# Side-chain replacements in a minibinder against uracil-DNA glycosylase

The target is uracil-DNA glycosylase from Betaproteobacteria.

Target sequence: MSPRSFVRMLAAFPALPRVFNPWRDVDADNDIDDRAPAHRRAHLLAYLNERVDHARVLLIAEAAGWQGCHFSGLAMTSERILLGGCRDKGVDPADVIEARHIQRTSRPEERPSGANEPTATIVWQAIKRSGIDPRSVVLWNAFAFHPLKDRMLSNRRPTASECAAVRPVLEAFMQLFPDAQTVAIGQVAKTLLAQMDVAVKVCVRHPSQGGATQFREAIARLFDQTQRATRSSAR

Starting binder: GLFDDVFALFLAFLGDEKLAREYLAMLKYADERFRGFAESIYEQAKTADPDEMRGYLRRIKLSYEAFVEMERNGLRDDDDDFR

A model of the two together, with the target as the first chain:
Amino acid sequence: MSPRSFVRMLAAFPALPRVFNPWRDVDADNDIDDRAPAHRRAHLLAYLNERVDHARVLLIAEAAGWQGCHFSGLAMTSERILLGGCRDKGVDPADVIEARHIQRTSRPEERPSGANEPTATIVWQAIKRSGIDPRSVVLWNAFAFHPLKDRMLSNRRPTASECAAVRPVLEAFMQLFPDAQTVAIGQVAKTLLAQMDVAVKVCVRHPSQGGATQFREAIARLFDQTQRATRSSAR
Amino acid sequence: GLFDDVFALFLAFLGDEKLAREYLAMLKYADERFRGFAESIYEQAKTADPDEMRGYLRRIKLSYEAFVEMERNGLRDDDDDFR
Repeated sequence: MSPRSFVRMLAAFPALPRVFNPWRDVDADNDIDDRAPAHRRAHLLAYLNERVDHARVLLIAEAAGWQGCHFSGLAMTSERILLGGCRDKGVDPADVIEARHIQRTSRPEERPSGANEPTATIVWQAIKRSGIDPRSVVLWNAFAFHPLKDRMLSNRRPTASECAAVRPVLEAFMQLFPDAQTVAIGQVAKTLLAQMDVAVKVCVRHPSQGGATQFREAIARLFDQTQRATRSSAR
Repeated sequence: GLFDDVFALFLAFLGDEKLAREYLAMLKYADERFRGFAESIYEQAKTADPDEMRGYLRRIKLSYEAFVEMERNGLRDDDDDFR
């Protein structure tokens, strides 16, 4: 499995009701135009290509949401990060992917700097503050697509049957990074991963709902351990 | 069971028994391939209005057919999907 083949499979994956596939579907009301899915595919392809030979850690959350992956095409990464709106928080678009691959996907009229995902900013700040090479960390979701509650810009948890149906996506993703350490972000993500046949021993608290301090501390320890292992191997 | 319940919903949404059986046949094949596919569609269909669900059914069928075609042709590096 290559990054290109993975993105092709992801974009072609069969549709489910009330599930938005960022890599195929157009959000007619909120996307800049009908090329937005292609731009999201280009974002993900660049992201994976830059990490496939470098990744040491996979951080896996529950599911895509509208504030981040729906528009950016990247797990736990907002379009605001990609468009430079989080530089004041120490997160540069170049930390995510080379700038030449970044193309706007949302209409600027409502959110000129793109949608904001506060938990994504916390995750990226933790990566940047640790000093770890950002290309050694891969962010993903157990459920790759965006499940819709009652409208396009809404979120829900995927059902057990939905997770079963898309398990081949997670399986293919794991094949891209066979040597990386897998870490669940939040107990819900760990439970979904187990239901999808990915047993994860390390789970860090999700940064939402009062968890940001515990998340930052756990991630700092994890990245410090990863950096020490990398420096030892390079010598 | 599940497929009887699904058929009843498809018939109600489509108003055409032949078309409902065609979608059901596709769904049975898709569910063998992607365990959970039929149940996930049924779960959402129970709360969908008919026009919404007819739209989903068409997208599901087209996307499944496209996926089968992609697999039959293999995954190729020279695809222009990323432009």

All structures here are computed, and every verdict on binding comes from a predicted interface rather than a measurement.

## 1. R59H

R59H in the binder is predicted to destabilize the complex severely, and no reliable pose emerges. R59, on helix 4, only grazes target A15, so its starting contacts hardly explain the size of the effect. Histidine is shorter and mostly uncharged, which suggests that arginine's reach or charge matters here.

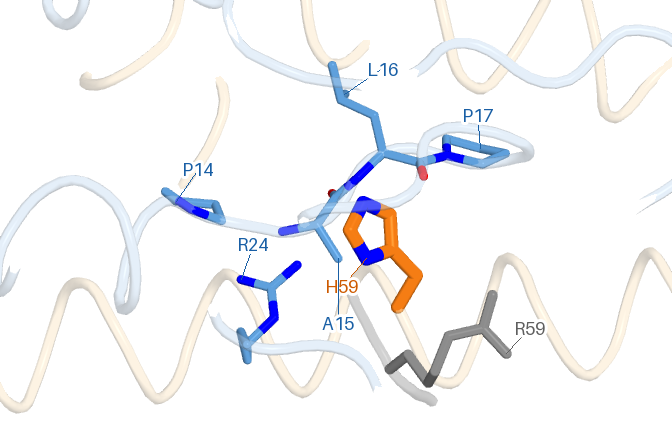
R59H laid onto the parent's pose near target P14, A15, L16, P17 and R24, with the old side chain gray, the new one orange and target residues blue. Dashes in these pictures mark polar contacts in a single prediction; some don't hold up in repeat predictions, and the text doesn't count them.

## 2. I41V+Y64R

With I41V+Y64R, predicted binding is much weaker. In the parent sequence, I41 on helix 3 rests against target P17, and Y64 on helix 4 against target P14. The variant has no dependable pose. It trims one nonpolar contact and puts a charge in place of an aromatic ring at the other, and this pair alone cannot separate the two effects.

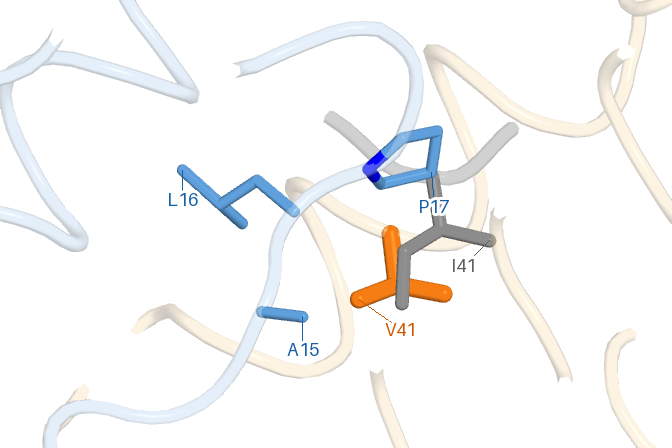
I41V beside target A15, L16 and P17.

## 3. E43L+Y56I

The modelled interface deteriorates sharply with E43L+Y56I, leaving the binder's placement uncertain. E43 on helix 3 normally hydrogen-bonds to target T159 and S161. Y56 on helix 4 lies against target P17 and R18 and bonds to the R18 backbone. Neither new side chain can form hydrogen bonds, so either loss could be responsible.

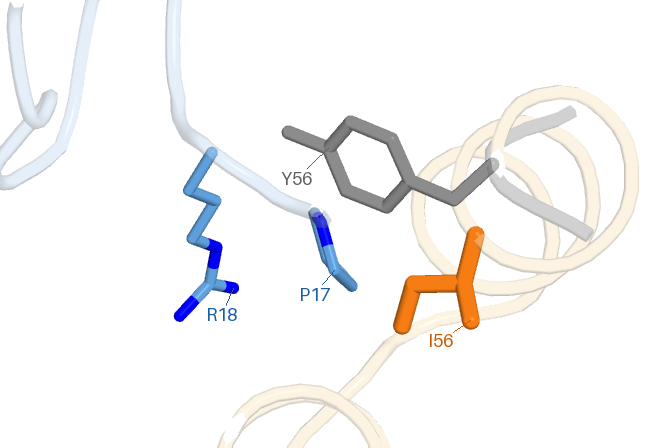
Y56I laid onto the parent's pose, with target P17 and R18.

## 4. I41L+G74F

I41L+G74F is a far poorer predicted binder, with no trustworthy pose. Leucine moves the branch point of the side chain that meets target P17. Phenylalanine adds a large ring on helix 4, where G74 just brushes target R8. Crowding at either site is plausible, but neither replacement is tested alone.

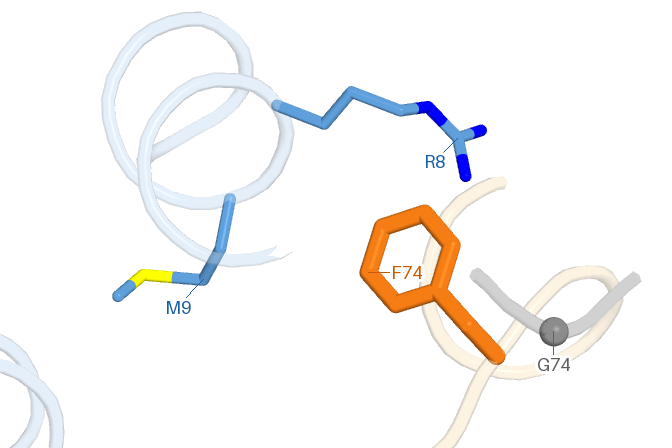
G74F laid onto the parent's pose near target R8 and M9.

## 5. M70V

M70V leaves predicted binding essentially unchanged. M70 on helix 4 touches both M9 and A12 on a target helix, while the shorter valine reaches only A12. Elsewhere, binder Y56 gains a hydrogen bond to target R18. The M9 contact appears dispensable, or its loss is offset. The parent sequence keeps methionine.

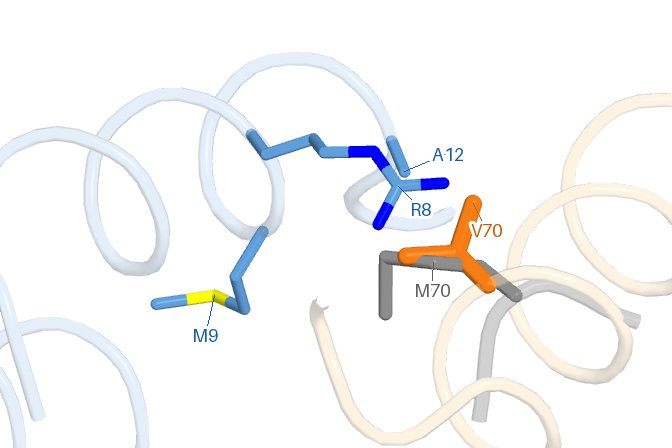
M70V with target R8, M9 and A12.

## 6. M70W

For M70W, the modelled interaction gets much weaker. Tryptophan keeps the contacts with target M9 and A12 and adds R8. However, binder E43 loses its hydrogen bond to target T159, and binder F67 leaves target F13. The bulky ring may shift the whole binder, so extra local contact comes at a cost elsewhere.

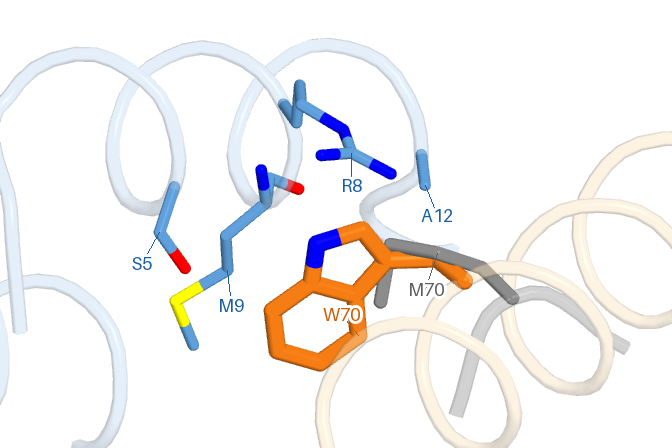
M70W with target S5, R8, M9 and A12.

## 7. M70K

M70K is predicted to destabilize the complex greatly and yields no reliable pose. Lysine is about as long as methionine, but it brings a positive charge to the nonpolar target residues M9 and A12, close to R8. Taken together, the replacements at position 70 suggest a preference for an uncharged side chain of modest size.

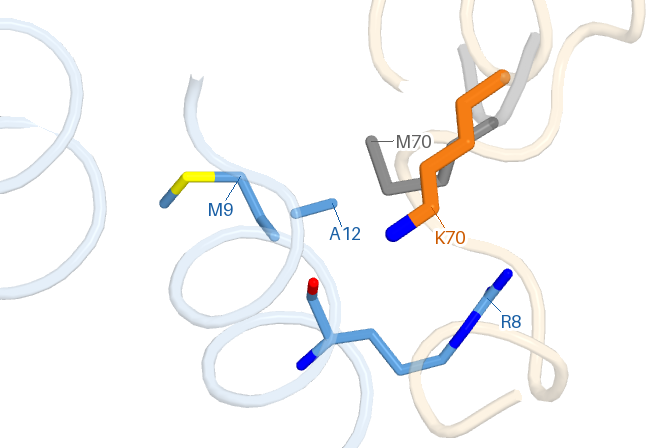
M70K laid onto the parent's pose beside target R8, M9 and A12.

## 8. E52Y+R59F

Predicted binding is far weaker with E52Y+R59F, and the pose is unresolved. Both positions are on helix 4, where E52 forms a salt bridge with target R18 and R59 lightly touches target A15. Tyrosine cannot preserve that charge pair. Removing R59 is also costly in variant 1, so the salt bridge cannot take all the blame.

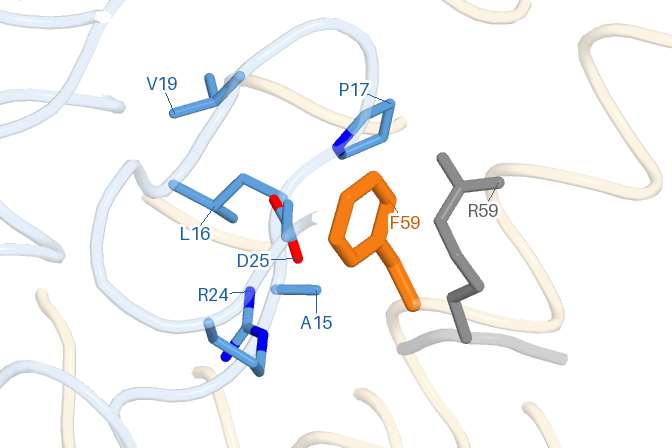
R59F laid onto the parent's pose among target A15, L16, P17, V19, R24 and D25.

## 9. S40L+R83E

S40L+R83E makes a much poorer predicted binder that cannot be placed with confidence. S40 on helix 3 sits against target S161 and E162, with its backbone hydrogen-bonded to S161, and leucine may be too large for this close approach. The terminal R83 only skims target A38, but its charge reversal could also contribute.

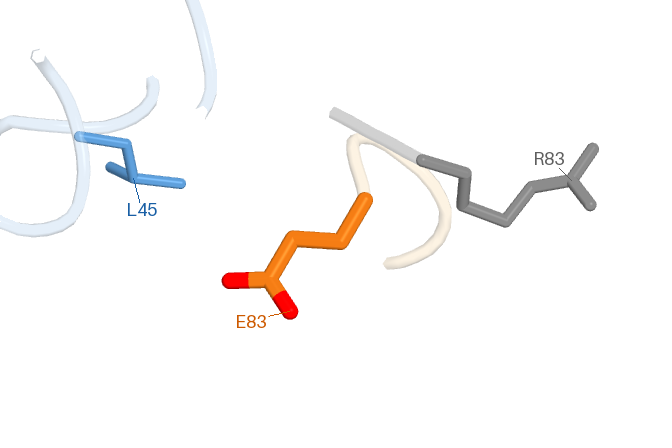
R83E near target L45.

## 10. I60L

The modelled interface improves with I60L. On helix 4, I60 lies against target A15 and P17, whereas leucine makes only light contact with A15. The gains come elsewhere: binder A30 meets target P14, F37 meets target A15, and Y56 hydrogen-bonds to the A15 backbone. Binder Y56, Y64 and F67 lose packing against target R18, P14 and F13, respectively.

Leucine's different branching may let the target loop settle more favorably against the binder. I60L enters the parent sequence.

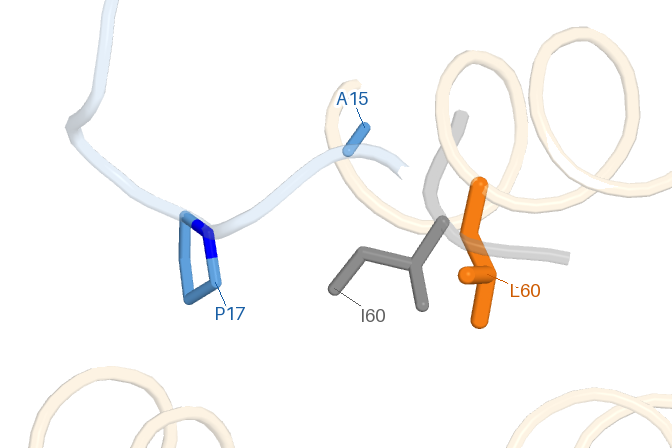
I60L with target A15 and P17.

## 11. F34W

F34W makes the modelled interaction far weaker. From a binder loop, F34 spans two target segments, touching F13 and P14 on one and A165 and P168 on the other. Tryptophan retains only P14, and the backbone hydrogen bond between binder R35 and target A165 disappears. Binder A30 and F37 lose target P14 and A15, respectively, although F37 picks up F13. The larger ring probably does not fit between the segments.

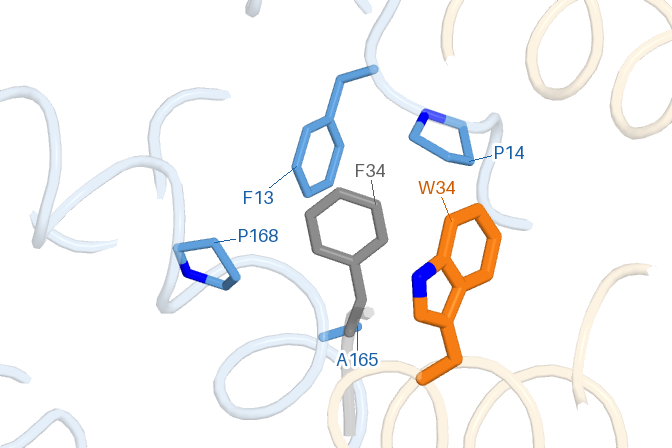
F34W with target F13, P14, A165 and P168.

## 12. Q44I

With Q44I, the modelled interface deteriorates badly. Q44 on helix 3 rests against target P17 and R18 and hydrogen-bonds to R18 through both side chain and backbone. Isoleucine keeps P17 but otherwise meets target S161 and E162, and binder T47 also loses its bond to R18. Nonpolar contact seems a poor substitute for the polar network around this arginine.

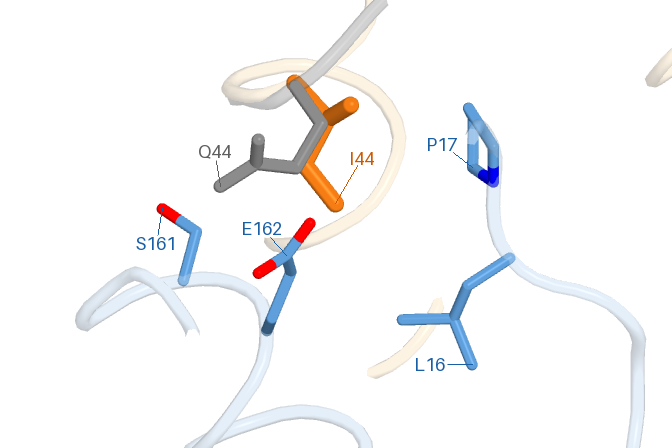
Q44I, with the parent laid onto the new pose, near target L16, P17, S161 and E162.

## 13. F37Y+S40A

F37Y+S40A is predicted to stabilize the complex. Both sites lie on helix 3. Tyrosine keeps phenylalanine's contacts with target P14, A15 and L16, gives up A165, and adds a hydrogen bond to the A15 backbone. Alanine still fits against target S161 and E162, though the backbone bond to S161 is gone.

A ring that both packs and bonds suits an exposed loop backbone, but the benefit cannot be assigned to either replacement alone. Both are carried forward.

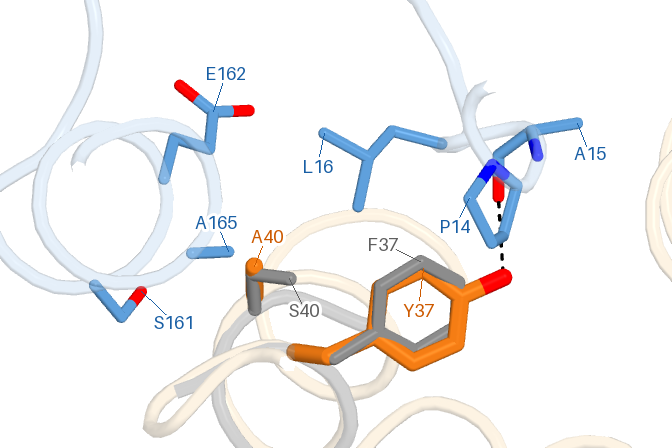
F37Y+S40A with target P14, A15, L16, S161, E162 and A165.

## 14. I41V

Predicted binding is stronger with I41V. Valine still touches target P17, and binder A66 gains contact with target A12. Meanwhile, binder Y56 loses its bond to the target A15 backbone, S63 loses packing against A15, and F67 leaves target P14. These shifts do not clearly explain the gain, though a smaller side chain may seat more easily.

I41V joins the parent sequence. This casts suspicion on Y64R in variant 2, although the surrounding sequence has changed since then.

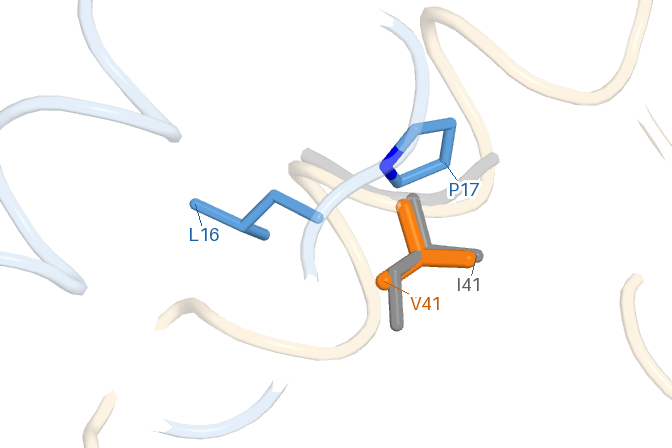
I41V beside target L16 and P17.

## 15. Y37D

Y37D is predicted to destabilize the complex heavily, and no dependable pose remains. Y37 covers target P14, A15 and L16 while bonding to the A15 backbone. Aspartate removes the ring and puts a short, charged side chain against this nonpolar stretch. Since phenylalanine and tyrosine are both accommodated, the aromatic surface is probably what the site needs.

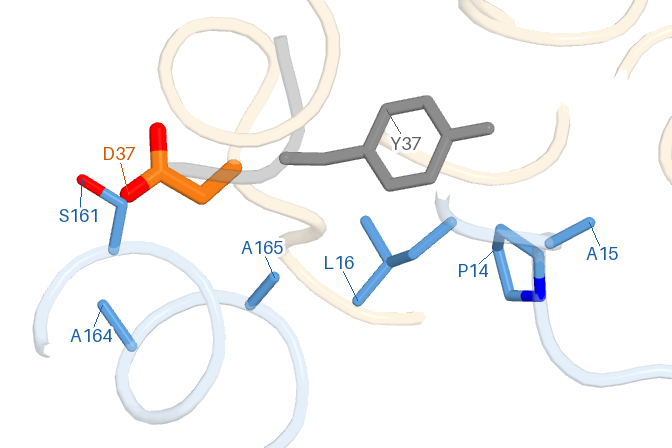
Y37D with target P14, A15, L16, S161, A164 and A165.

## 16. F67L

The modelled interaction stays about level with F67L. By now F67 on helix 4 rests only against target A12. Leucine brushes A12 and P14, and binder S63 loses contact with target R24. An aromatic ring seems optional here, but the parent sequence retains F67.

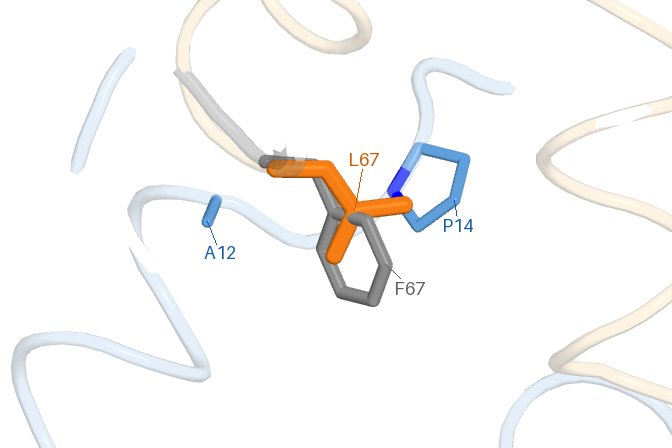
F67L with target A12 and P14.

## 17. D79Y

D79Y makes no appreciable difference to predicted binding. D79, in the binder's tail, has no persistent target contact, whereas tyrosine lies against target R8. The backbone of binder D77 also bonds to target R4, and binder F82 meets target L45. Such contacts may be worth little in a tail that is probably flexible. The replacement is not kept.

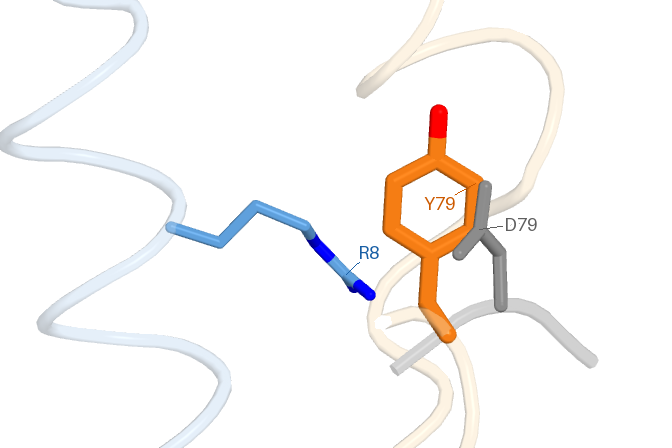
D79Y beside target R8.

## The resulting design and what the target favors

The best design is variant 14, which carries F37Y+S40A+I41V+I60L. It is a far better predicted binder than the starting sequence, and its interface is modelled with confidence.

Final binder: GLFDDVFALFLAFLGDEKLAREYLAMLKYADERFRGYAEAVYEQAKTADPDEMRGYLRRLKLSYEAFVEMERNGLRDDDDDFR

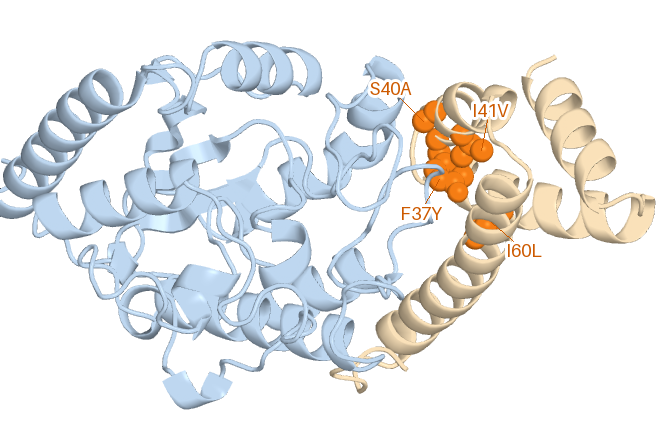
The final complex, with the target pale blue, the binder pale orange and the side chains that differ from the start as orange spheres.

The predictions favor a close fit around the target loop from F13 to R18. Its nonpolar stretch suits phenylalanine at binder position 34, which also reaches target P168, and an aromatic ring at 37, where tyrosine can bond to the A15 backbone. Binder Y56 covers target A15 to P17. Nearby, valine at 41 and leucine at 60 each do better than isoleucine.

Around that core, the predictions favor polar partners. Binder Q44, T47 and E52 hold target R18, and E43 bonds to target T159 and S161, though only Q44 is tested alone. Arginine is worth keeping at 59. In the final model it bonds to the target L16 backbone and forms a salt bridge with D25, despite lying near R24.

Small side chains appear to suit binder position 40, against target S161 and E162. Positions 67 and 70, facing target A12, tolerate somewhat smaller nonpolar residues, and extra tail contacts bring no clear predicted gain. The changes to avoid are tryptophan at 34 or 70, aspartate at 37, lysine at 70, and swaps that strip away the polar contacts to target R18.